The target is a sensor histidine kinase from Micrococcales.

Target sequence: MPALIETMRLSGLEVSLLETGAPRRPLPPGGELAAYRIVQEALTNTLRHGGPQASAFLTLAWTGRGLDVQADDDGRGADADPGTRGSGQGLRGVAERVALFGGTLETGPRVGAGYRVSAHLPYSAV

Starting nanobody, numbered sequentially along its chain: QVQLQESGGGLVQAGGSLRLSCAASGNISSNMFMGWYRQAPGKERELVAGILNHRFINYADSVKGRFTISRDNAKNTVYLQMNSLKPEDTAVYYCAVTPVVVTATEEEEQYWGQGTQVTVSS

Co-folded model of the target and the binder:
């Protein structure tokens, strides 16, 4: 995760990371890759649509139920294609895999401005 | 080194309002997420609302539309306006400050207040 965030920062995206808690149990096989893909696609979309003044806030929260992933952007900067916000085709396959793990992946506009990608990845079943 | 002092808790009837305040002392920067968490008896502590700045604000789904978080950087204070309170909002409410990772720092310390009780009677 840190290498991905640094790569996005070197590409001109201001990224703040909040990580809270610690894993209580393992995610299902492929769960960590799914979390990585969610973040990668969300930040790539922010960089693509936000330009040099875009900012993103990434939250990773380990709870008793699993990992909650949230990526918000502030909607600043010019969109290259206004119709593509939140439509990320790269997230469709990830959403299907997340659903197979019993998790969720939601995307949509934020109140005010910007976009949110939000996911829940449950721990492995007992 | 950050110290947090919550105030504004108390007993209120369902449908009522309270405003919580959390004053932070010490070195607070705009790169610190300030939040309100709550813990009801027998439950885990959960985020209620948090603010990095006016552009990045998070709410728990259960409080959206009823609670509003705000931050006064000049006073190093975060506020939680709680409207339309329900008995299920009864909990100890904690203020917390968490540095966000902007560079490769190895330790991120979360700072907690002592908590303030909010009780909503039916």
């Amino acid at each position: 995760m840190p290498a991905l965030i640094e790569t996005m920062r070197l590409s001109g995206l201001e990224v703040s990371l909040l990580e809270t808690g610690a894993p209580r149990r393992p995610l299902p096989p492929g769960g960590e890759l799914a979390a990585y893909r969610i973040v990668q696609e969300a930040l790539t979309n922010t960089l693509r649509h936000g330009g040099p003044q875009a900012s993103a806030f990434l939250t990773l929260a380990w709870t008793g139920r699993g990992l909650d992933v949230q990526a918000d952007d502030d909607g600043r900067g010019a969109d290259a294609d206004p119709g593509t916000r939140g439509s990320g085709q790269g997230l469709r396959g990830v959403a299907e895999r997340v659903a197979l793990f019993g998790g969720t992946l939601e995307t949509g506009p934020r109140v005010g401005a910007g976009y949110r990608v939000s996911a829940h990845l449950p721990y492995s079943a007992v | 080194q950050v110290q947090l002092q919550e105030s504004g808790g108390g007993l209120v009837q369902a449908g009522g309002s309270l405003r919580l305040s959390c004053a932070a002392s010490g070195n607070i920067s705009s790169n610190m997420f300030m939040g309100w968490y709550r813990q009801a008896p027998g439950k885990e502590r959960e985020l209620v609302a948090g603010i990095l700045n006016h552009r990045f604000i998070n709410y728990a789904d259960s409080v959206k539309g009823r609670f509003t978080i705000s931050r006064d950087n000049a006073k190093n204070t975060v506020y939680l306006q709680m409207n339309s309170l329900k008995p299920e909002d009864t909990a100890v409410y904690y203020c917390a400050v968490t540095p966000v990772v902007v560079t490769a720092t190895e330790e991120e310390e979360q700072y907690w207040g002592q908590g303030t009780q909010v009780t909503v009677s039916s």

All structures and binding outcomes here are computed predictions, not measurements.

The binder replacements F33L and R55Y would impair recognition of the target. True?

Prediction: True, severely so compared with the starting design, our reference. There, F33 in CDR1 rests against target L18 and F57, while R55 in CDR2 forms a salt bridge with target D74 and a backbone hydrogen bond to target R110. The mutant cannot be placed reliably, so the loss may come from removing the ring, the charge or both.

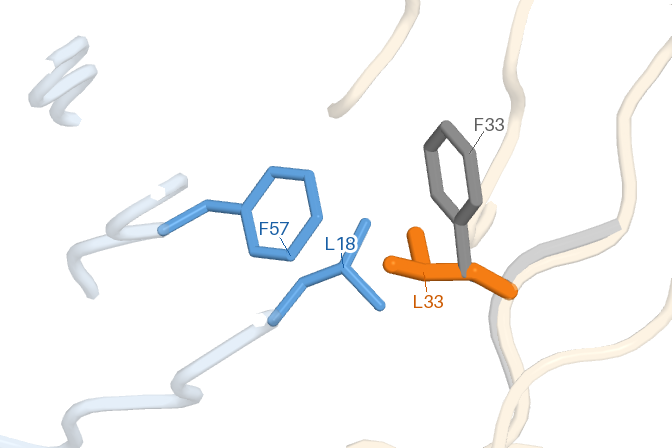
F33L, with the old side chain gray, the new one orange, and target L18 and F57 blue. Throughout, dashed lines are the polar contacts of just the one model drawn; the text goes by what most predictions agree on, which may be fewer bonds.

Would F33I with L52T hurt how this binder sticks to the target?

Prediction: Yes, badly. In the reference, binder F33 and the CDR2 residue L52 both lean on target F57. Isoleucine lacks the ring, and threonine is shorter and more polar than leucine, so the pair probably covers this hydrophobic patch poorly.

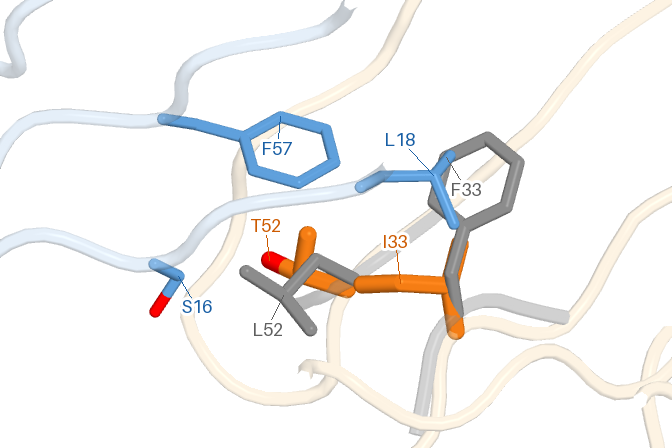
F33I and L52T beside target S16, L18 and F57.

Can you tell whether F33V with V102E damages the interface?

Prediction: Yes, binding likely suffers greatly. Valine offers target L18 and F57 much less surface than phenylalanine does. Binder V102, in CDR3, makes a backbone hydrogen bond to target R9, but without a dependable model of the mutant, the glutamate's effect is unknown.

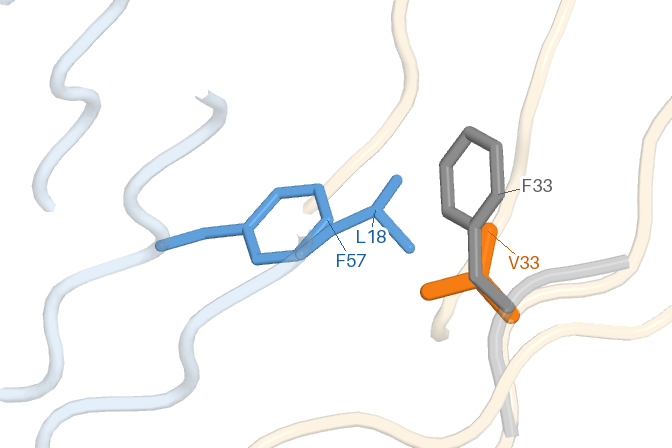
F33V beside target L18 and F57.

Is F33I with V100A expected to increase affinity for the target?

Prediction: No; a large decrease is expected. Binder V100, in CDR3, lies against target S16 and L17, on the same strand as the L18 that binder F33 touches. Shrinking both side chains plausibly loosens the packing along that strand.

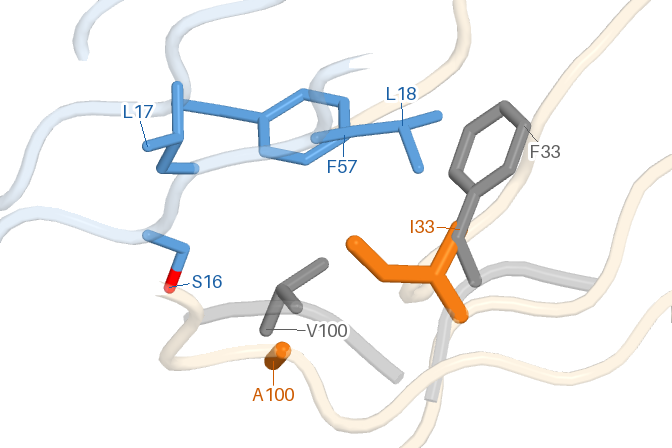
F33I and V100A with target S16, L17, L18 and F57.

Is F33L with V100T favourable or unfavourable for binding?

Prediction: Strongly unfavourable. Threonine keeps valine's shape but swaps a methyl for a hydroxyl, which may suit the contact with target S16 and L17 less well. The missing ring at binder position 33 could also explain the result alone.

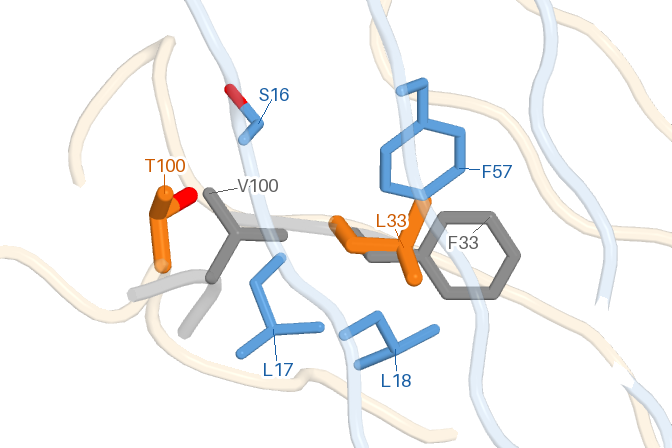
V100T and F33L with target S16, L17, L18 and F57.

F33L with T103S would impair recognition of the target. True?

Prediction: True, recognition would fall sharply. Binder T103, in CDR3, only grazes target R9, and serine is a mild substitute. Suspicion therefore falls on losing the ring against target L18 and F57, although F33 is never replaced alone. The starting design remains the reference.

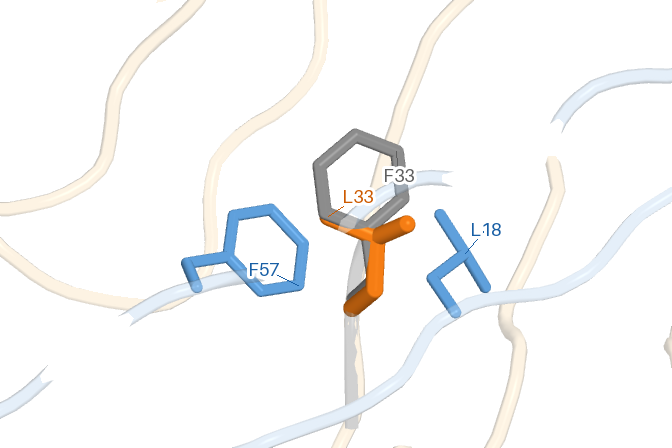
F33L next to target L18 and F57.

Would V101I with V102R hurt the binder's hold on the target?

Prediction: No, it should help. Binder I101 keeps valine's packing against target L17 and the hydrogen bond between their backbones. Both positions give up backbone hydrogen bonds to target R9, but R102 now lies against target S16, hydrogen bonds to it and forms a salt bridge with target E14. Arginine's reach and charge seem to suit this polar spot, though isoleucine may contribute too. Binder framework residue E44 also gains a hydrogen bond to the backbone of target G64. This mutant becomes the reference.

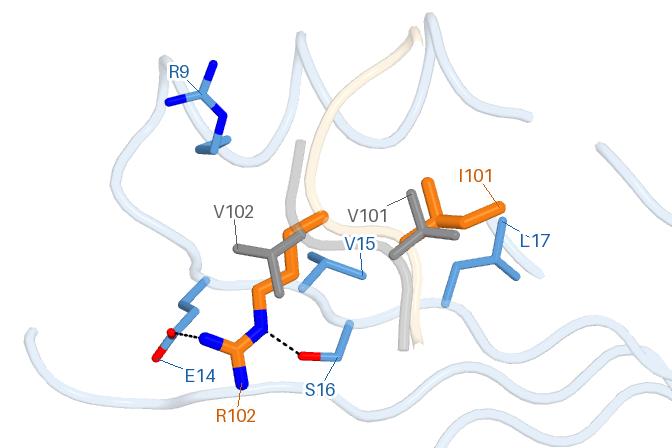
V101I and V102R with target R9, E14, S16 and L17.

Can you tell whether I101L with A104F damages the interface?

Prediction: Yes, binding likely suffers. Binder L101 retains the contacts with target L17 and recovers a backbone hydrogen bond to target R9, while F104 touches target P2 as alanine does. Binder E44 loses its bond to target G64. These mixed changes do not clearly explain the decline, and the reference stands.

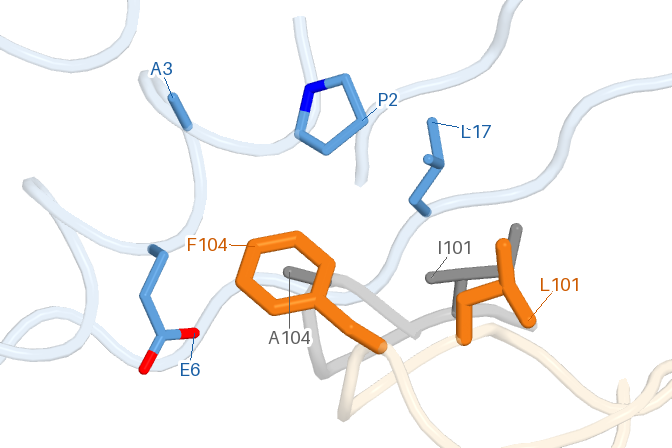
I101L and A104F with target P2, A3, E6 and L17.

Is V100Y with I101Y expected to raise affinity?

Prediction: No; a steep drop is expected. In the reference, these compact binder residues fit against target S16 and L17, where the two backbones pair. The mutant has no credible bound arrangement, perhaps because two bulky tyrosines hold the backbones apart.

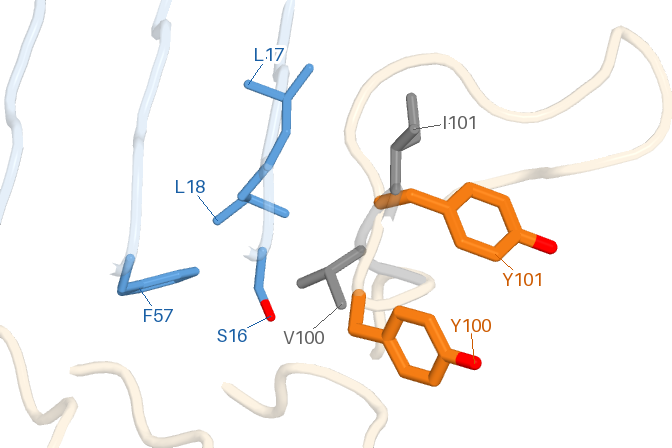
V100Y and I101Y with target S16, L17, L18 and F57.

Is F33V with L52Y favourable or unfavourable for binding?

Prediction: Very unfavourable. Both binder positions meet target F57 in the reference, and this mutant removes a ring from one while adding a ring to the other. Apparently tyrosine at 52 cannot stand in for phenylalanine at 33, and it may add crowding of its own.

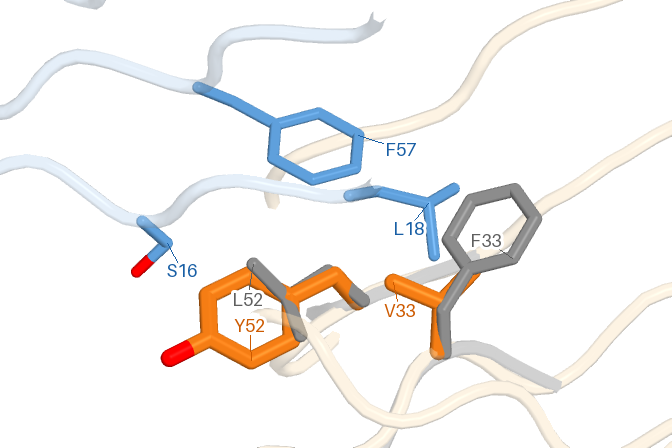
F33V and L52Y beside target S16, L18 and F57.

H54S with T98I would impair recognition of the target. True?

Prediction: Not true; recognition would improve. Binder position 54, in CDR2, has no lasting contact with the target as either histidine or serine. Position 98, in CDR3, sits against target L18 before and after, and isoleucine gives that leucine a larger, wholly nonpolar partner. That is the likelier cause, although the replacements are not tested separately. Both enter the reference.

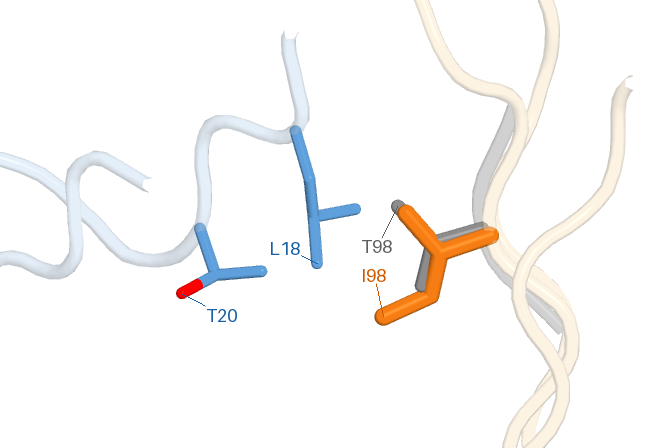
T98I beside target L18 and T20.

Would P99Y with V100R hurt how this binder sticks?

Prediction: Yes, it should hurt a great deal. Binder P99 just brushes target L17 and L18, while V100 now nestles against target S16, L17 and L18. Two large side chains, one charged, may be too much for this close and largely nonpolar fit.

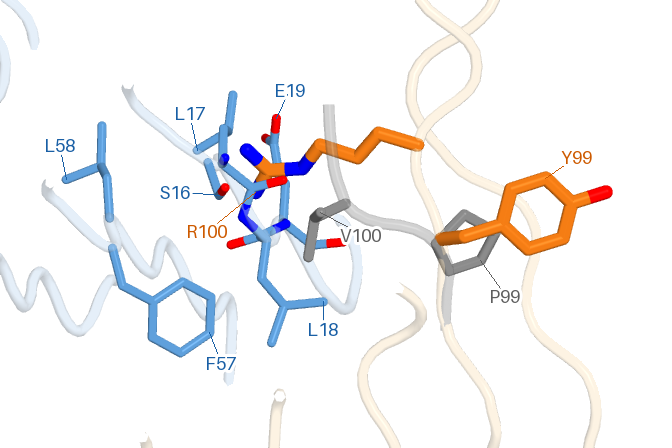
P99Y and V100R with target S16 through E19, F57 and L58.

Can you tell whether I101M with R102W damages the interface?

Prediction: Yes, binding likely suffers heavily. In the reference, binder I101 holds target L17, and R102 touches and hydrogen bonds to target S16. Methionine is more flexible than isoleucine, and tryptophan puts a rigid, uncharged ring system in arginine's place. Either could unseat the loop, and neither is kept.

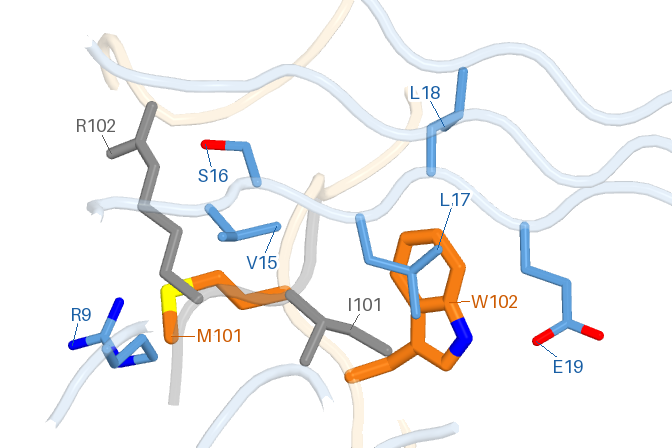
I101M and R102W with target R9 and V15 through E19.

Is P99S with E108Q expected to increase affinity?

Prediction: Yes, an increase is expected. Binder E108, in CDR3, has no stable partner on the target, whereas Q108 hydrogen bonds to the backbone of target E19. The amide can donate a hydrogen bond and avoids a negative charge near that glutamate. Binder S99 only skims target L18, but removing proline may let the loop settle differently: binder R102 gains packing against target E14, and binder A104 gains packing and a backbone hydrogen bond with target E6. Either replacement may be responsible, and both join the reference.

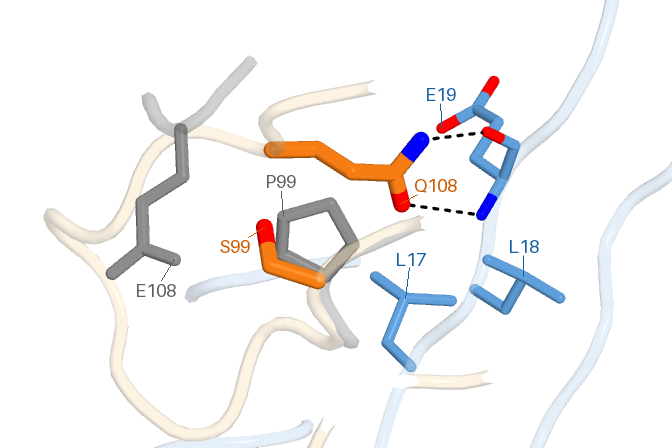
P99S and E108Q with target L17, L18 and E19.

Is L52T with Q108Y favourable or unfavourable for binding?

Prediction: Unfavourable, by a wide margin. Threonine would offer target F57 less hydrophobic surface, and tyrosine removes the amide that reaches toward target E19. With no trustworthy structure for the mutant, the two effects cannot be separated. The reference is unchanged.

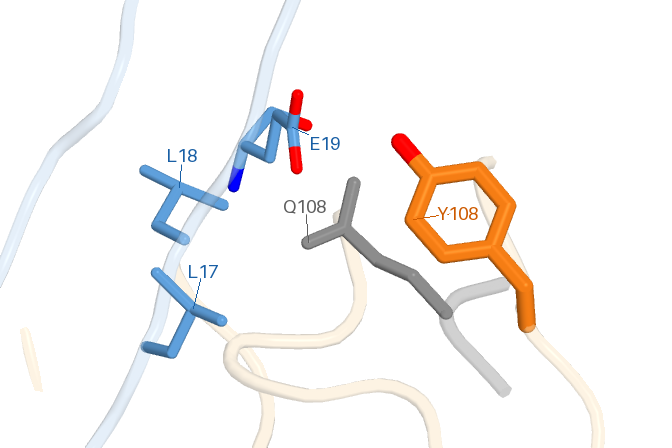
Q108Y beside target L17, L18 and E19.

The best design overall carries H54S, T98I, P99S, V101I, V102R and E108Q, and is predicted to bind far better than the starting nanobody.

Final sequence: QVQLQESGGGLVQAGGSLRLSCAASGNISSNMFMGWYRQAPGKERELVAGILNSRFINYADSVKGRFTISRDNAKNTVYLQMNSLKPEDTAVYYCAVISVIRTATEEQEQYWGQGTQVTVSS

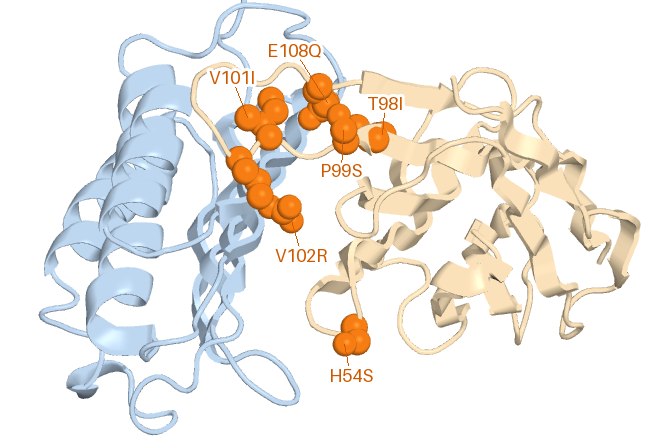
The final complex, with the target pale blue, the binder pale orange and side chains that differ from the start as orange spheres.

What, then, does this target want from a binder? The predictions favour hydrophobic cover for target L18 and F57, supplied by phenylalanine at binder position 33, leucine at 52 and isoleucine at 98. Along target S16 and L17 they favour compact, beta-branched binder residues, V100 and I101, with the backbone of 101 bonded to that of L17.

Around this core they favour polar partners: binder R102 beside target E14 and S16, and binder Q108, introduced together with S99, at the backbone of target E19. The modelled interface also retains binder F56 against target A56, F57, D72 through D74 and R110, salt bridges from binder R55 and E44 to target D74 and R24 respectively, and a hydrogen bond from binder N58 to target Q70, though none of these is tested alone.

The predictions argue against aliphatic replacements for binder F33, trading V100 for a smaller, polar or bulky residue, and loading positions 99 through 102 with aromatic rings. Because every mutant carries two replacements, these warnings are firmest at positions 33 and 100, where predicted binding collapses with every partner replacement tried.